Target, the microcin J25-processing protein McjB C-terminal domain-containing protein from Actinomycetes: MTGIRARLAVGVARVLITLPPRRLARAVAFLHRGARPASAELTQRARDTVCATSARCTGQGCLPRSVAVVVYCRLHGRAPDWCTGFALDPFTAHAWVEVDGAPVGEPPKVAEYIISQAVRLRSPAAA

Starting antibody Fv: VH: QVQLVQSGAEVKKPGASVKVSCKAFGYDFLMYRIHWVRQAPGQGLEWVGWINPYSGKTNYAQKFQGRVTMTRDTSISTAYMELSRLRSDDTAVYYCARFQRAFLAFDIWGQGTMVTVSS VL: DIQMTQSPSSVSASVGDRVTIACRASESIGDNLNWYQQRPGKAPQLLIYAADSLESGVPSRFSGSGSGTDFTLTINSLQPEDFATYYCQQSNYLTSTFGGGTKLEIK

The site on the target comprised the loop around Asp100, nearby strand residues Glu98 and Ile115, a helix from Pro108 to Glu112, and a loop bearing Arg120 and Arg122. In the starting design, CDR-H3 faced Glu98, Asp100 and Arg120, CDR-H1 and CDR-H2 reached the helix, and CDR-L2 met Arg122. All structures and outcomes were computed, so prediction rather than experiment settled every comparison. Antibody residues are marked VH or VL and numbered sequentially along each chain; unmarked residues belong to the target. Each candidate was made from, and compared with, the best design so far, termed the working design.

According to the prediction, the VH Ala102Asp candidate bound the target worse than the starting design. This CDR-H3 alanine had rested against Arg120 and hydrogen-bonded to it through its backbone. The aspartate variant could not be placed reliably, leaving the cause uncertain.

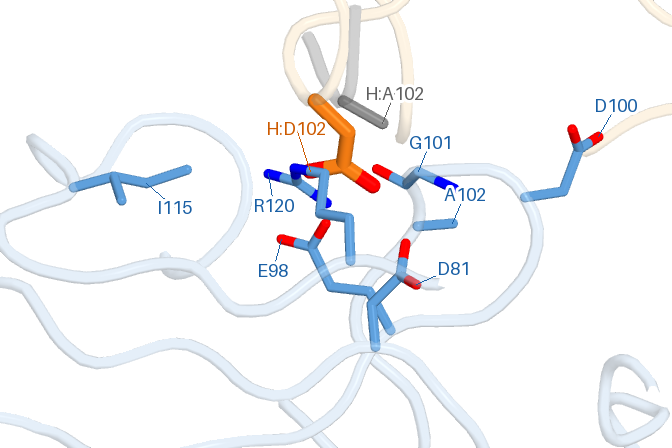
VH Ala102Asp overlaid on the earlier pose near target Asp81, Glu98 and Arg120, with the old side chain gray, the new one orange and target residues blue. These views use one predicted model apiece and draw its polar contacts as dashes; some don't hold up in repeat predictions, and the text doesn't count them.

Predicted affinity following VH Gln100Asn turned out far higher, and this candidate became the working design. Both amides hydrogen-bonded from CDR-H3 to the backbone and side chain of target Asp100, so these contacts did not explain the gain. Asparagine, shorter by a methylene, may have made the same bonds with less flexibility or let the loop sit better.

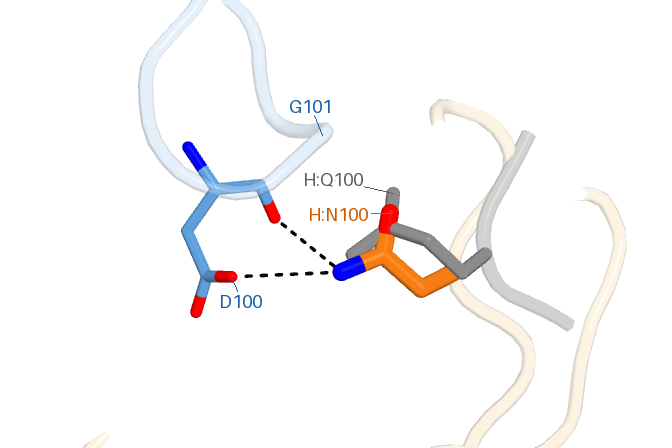
VH Gln100Asn beside target Asp100 and Gly101.

For VH Tyr32Leu, the modelled strength of binding shrank sharply. Leucine preserved the CDR-H1 packing against target Ala102 but could not replace the tyrosine's hydrogen bond to the Asp100 backbone. The bonds from VH Asn100 to the Asp100 side chain and from VH Arg101 to the Val110 backbone also disappeared, suggesting that the tyrosine helped position CDR-H3.

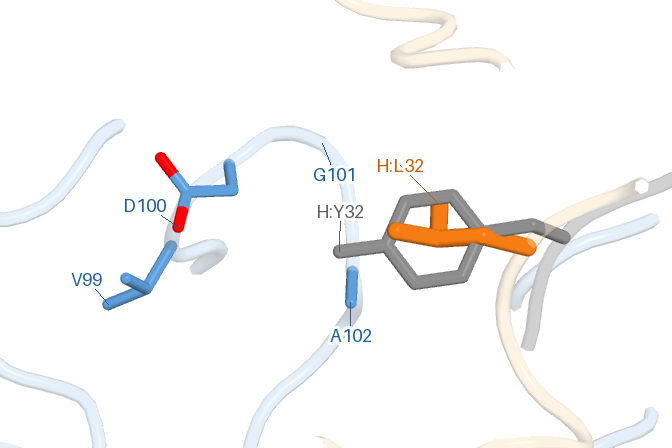
VH Tyr32Leu with target Asp100 and Ala102.

Introducing VH Ala102Lys lowered predicted binding. Lysine lay against Arg120 as alanine had, but added no new contact in return for its bulk and for bringing a positive charge near the arginine.

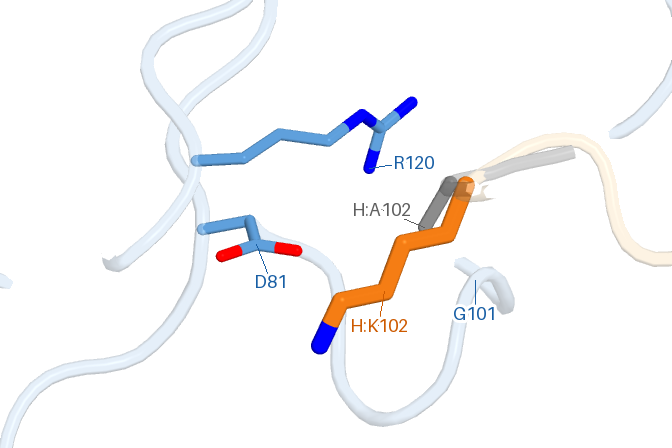
VH Ala102Lys near target Asp81 and Arg120.

When VH Ala102Ser was introduced, computed binding weakened greatly. Serine kept the Arg120 contact and added a hydrogen bond to Asp81, while VL Asp31 gained a salt bridge to Arg122. However, VH Arg98 and VH Asn100 lost their bonds to the Asp100 side chain, and VH Arg101 its bond to Val110. These losses apparently outweighed the gains.

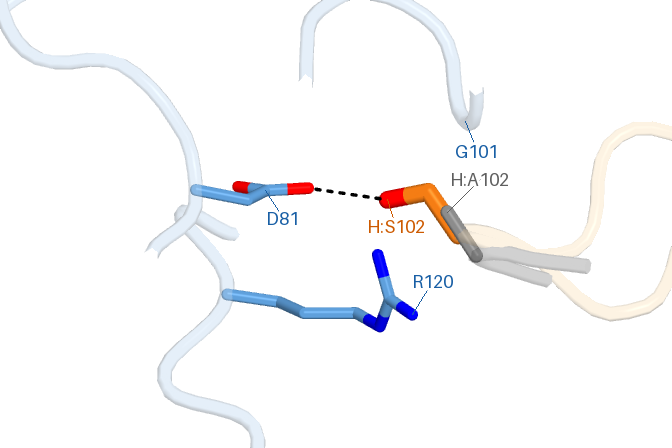
VH Ala102Ser with target Asp81, Gly101 and Arg120.

The VL Ala50Leu candidate was predicted to bind about as well as the working design and was not carried forward. The CDR-L2 alanine had only grazed Arg122, whereas leucine packed against it and formed a hydrogen bond through its own backbone. Loss of the VH Arg98 and VH Asn100 bonds to the Asp100 side chain may have cancelled any benefit.

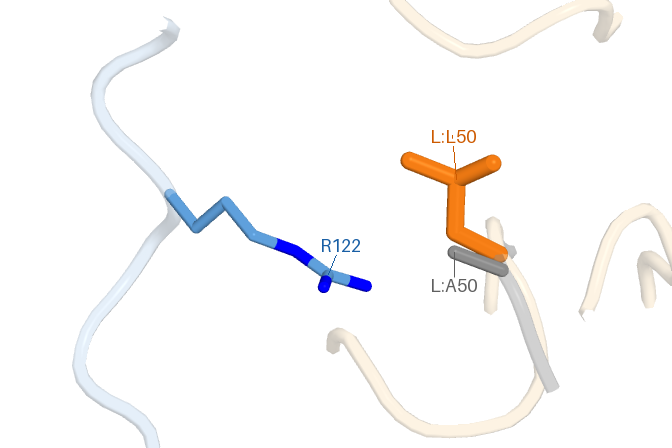
VL Ala50Leu beside target Arg122.

Computed affinity after VH Ala102Asn was far lower. No dependable pose showed what replaced the alanine's contact with Arg120, although the result fitted a preference for a small, nonpolar side chain here.

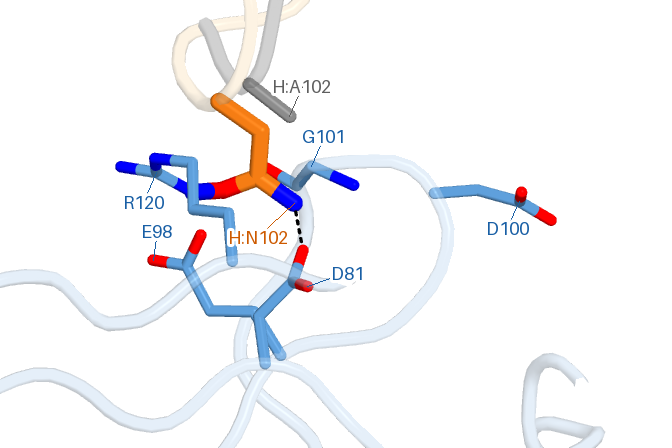
VH Ala102Asn near target Asp81, Asp100 and Arg120.

For VH Arg101Lys, predicted binding strength fell steeply. This CDR-H3 arginine had formed a salt bridge with Glu98, lain against Ala111 and hydrogen-bonded to the backbones of Val110, Ala111 and Tyr113. Lysine retained only the salt bridge and the Ala111 hydrogen bond. Charge alone therefore seemed insufficient, probably because an amine cannot span as many backbone carbonyls as the broad guanidinium group.

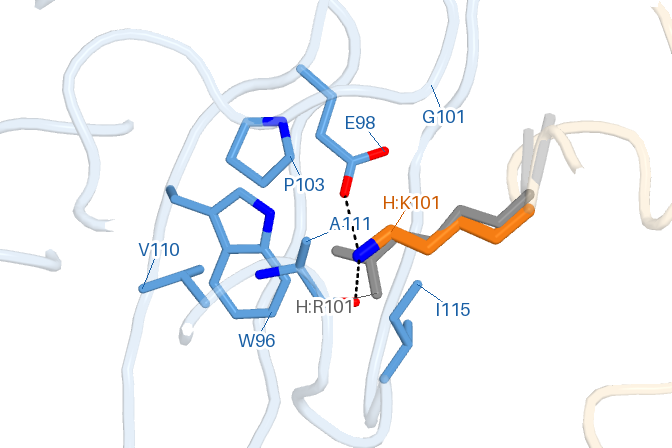
VH Arg101Lys with target Glu98, Val110 and Ala111.

Introducing VH Arg101Ile greatly reduced modelled binding. The variant had no trustworthy pose, but a branched hydrocarbon could supply neither the arginine's salt bridge nor its hydrogen bonds to the target backbone.

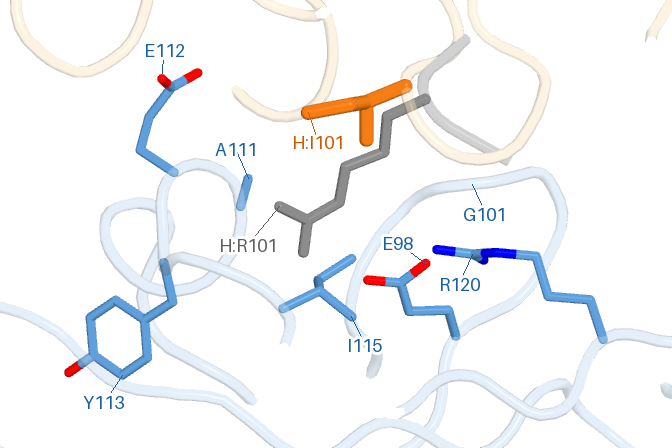
VH Arg101Ile overlaid on the earlier pose near target Glu98, Ala111 and Tyr113.

With VH Arg101Tyr, binding was also expected to weaken greatly. Its placement was again uncertain, and a neutral ring with one hydroxyl was presumably a poor substitute for the charged group that had linked Glu98 to the end of the target helix.

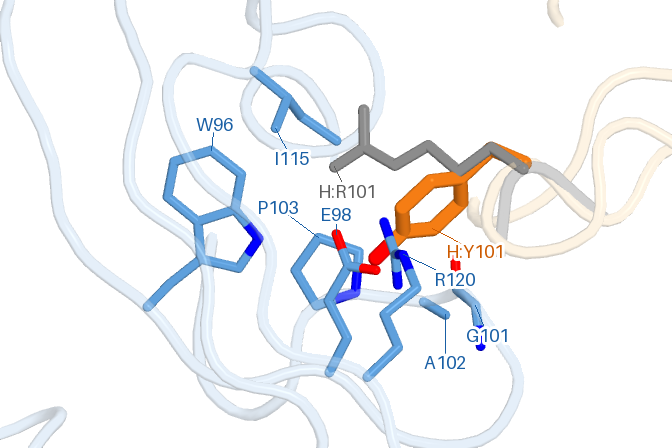
VH Arg101Tyr overlaid on the earlier pose near target Trp96, Glu98 and Ile115.

According to the prediction, VH Tyr32His bound far worse than the working design. Histidine touched target Asp100 and Ala102 but lacked the hydrogen bond to the Asp100 backbone. As with leucine, VH Asn100 lost its bond to the Asp100 side chain and VH Arg101 its bond to Val110. Both replacements pointed to a need for the reach and hydroxyl of tyrosine.

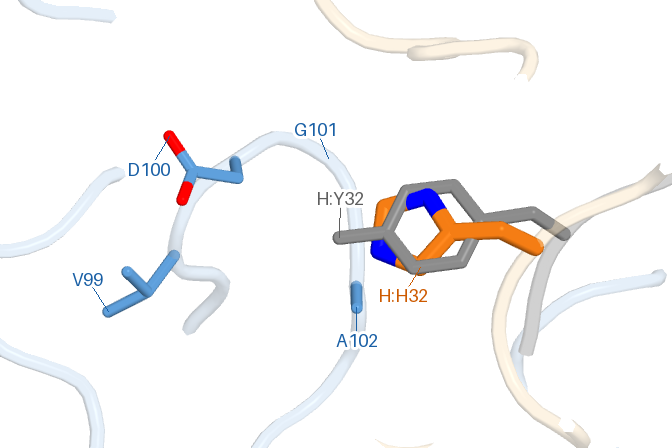
VH Tyr32His beside target Asp100 and Ala102.

Modelled affinity following VH Arg33Leu proved far lower. The CDR-H1 arginine had formed a salt bridge with Glu112, whereas leucine made no consistent target contact. VH Arg101 also lost its Val110 bond, so the charge pair may have helped hold the helix against the antibody.

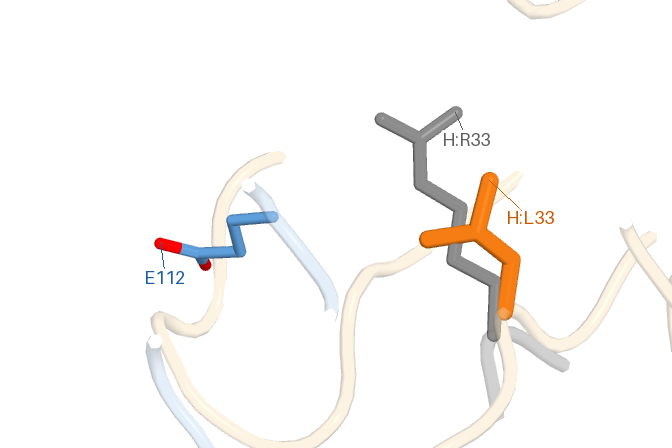
VH Arg33Leu with target Glu112.

For VH Asn52Gly, the predicted strength of binding grew, and the mutation joined VH Gln100Asn in the working design. The CDR-H2 asparagine had packed against and hydrogen-bonded to Glu112, which glycine scarcely touched. Instead, the backbones of VH Tyr54 and VH Ser55 bonded to Glu112, and VH Tyr54 packed against it, although VH Met31 left Pro108. Removing the side chain probably let the glutamate settle against the loop's main chain.

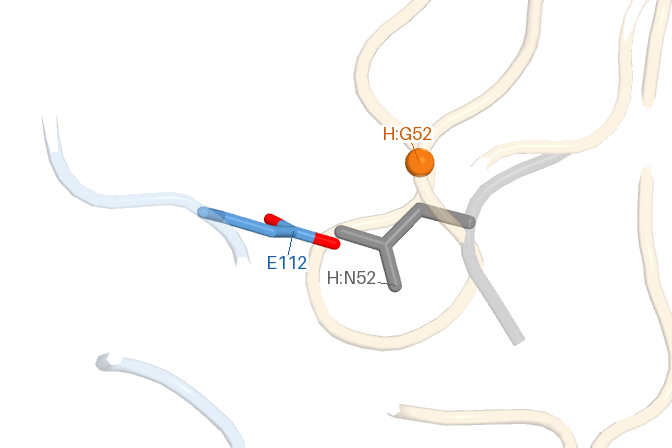
VH Asn52Gly beside target Glu112.

Introducing VH Ala102Tyr lowered computed binding severely. In the new working design, alanine contacted Arg120 and made a backbone hydrogen bond to Arg122. Tyrosine bonded to Glu98 and packed more widely, reaching Cys83 and Ala118, but the antibody shifted and VH Tyr32 lost its hold on target Asp100 and Ala102. The ring seemed to fit only at the expense of the CDR-H1 contacts.

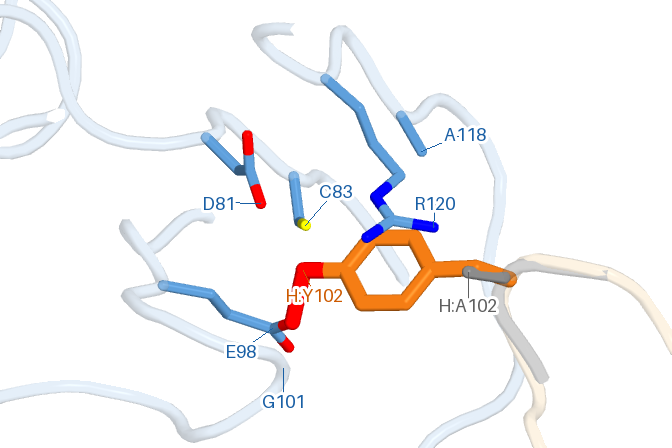
VH Ala102Tyr near target Cys83, Glu98 and Arg120, with the previous binder overlaid on the new pose.

When VH Arg101Tyr was introduced again, now alongside VH Asn52Gly, predicted binding still weakened greatly. This time the tyrosine could be placed, and it merely brushed Gly101, Ala111, Ile115 and Arg120. The Glu98 salt bridge and the bonds to the target backbone were absent, supporting a specific need for arginine.

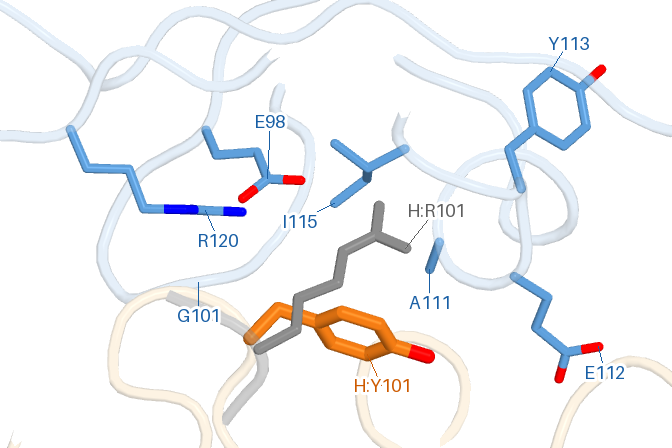
VH Arg101Tyr with target Glu98, Ala111, Ile115 and Arg120.

The VH Phe103Lys candidate was predicted to bind much like the working design and was not retained. Both side chains only skimmed Asp100, suggesting that this CDR-H3 position contributed little directly. VL Asp31 and VL Asp52 gained salt bridges to Arg122 while VL Tyr49 lost its packing there, with no evident net benefit.

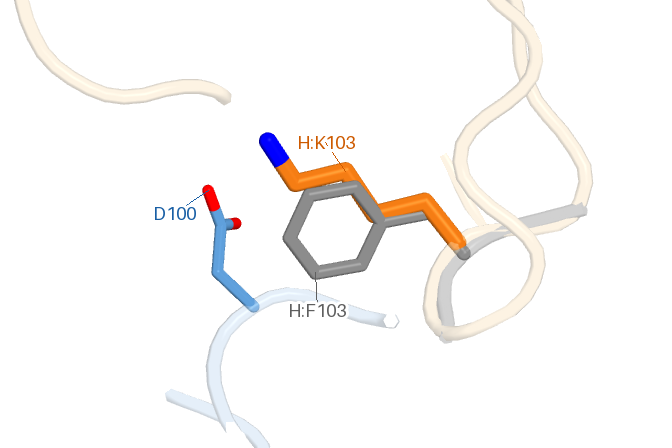
VH Phe103Lys near target Asp100.

The best design overall carried VH Gln100Asn + VH Asn52Gly. It was predicted to bind far better than the starting design, and its interface was modelled with confidence.

Final antibody Fv: VH: QVQLVQSGAEVKKPGASVKVSCKAFGYDFLMYRIHWVRQAPGQGLEWVGWIGPYSGKTNYAQKFQGRVTMTRDTSISTAYMELSRLRSDDTAVYYCARFNRAFLAFDIWGQGTMVTVSS VL: DIQMTQSPSSVSASVGDRVTIACRASESIGDNLNWYQQRPGKAPQLLIYAADSLESGVPSRFSGSGSGTDFTLTINSLQPEDFATYYCQQSNYLTSTFGGGTKLEIK

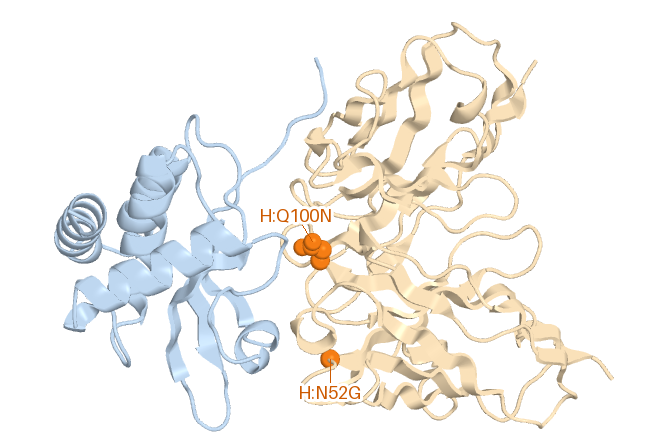
The whole final complex, with the target pale blue, the binder pale orange and the side chains that differ from the start as orange spheres.

Taken together, the predictions favored a binder that met the target's acidic residues and exposed backbone with closely fitted polar groups. Asp100 was best served by asparagine at VH 100 and tyrosine at VH 32, accompanied by a salt bridge from VH Arg98. Glu98 and the backbone at the end of the helix called for arginine at VH 101, where even lysine fell far short. Around Glu112, glycine at VH 52 was preferred, apparently to expose the CDR-H2 backbone, and arginine outperformed leucine at VH 33, though that comparison preceded the glycine mutation.

At VH 102, the predictions favored alanine over every larger, more polar residue tried. VL 50 and VH 103 each tolerated the one replacement tested, without gain. The changes to avoid were those that removed the tyrosine or arginine anchors, or that added local contacts at the cost of the bonds to target Asp100, an exchange that never improved predicted binding.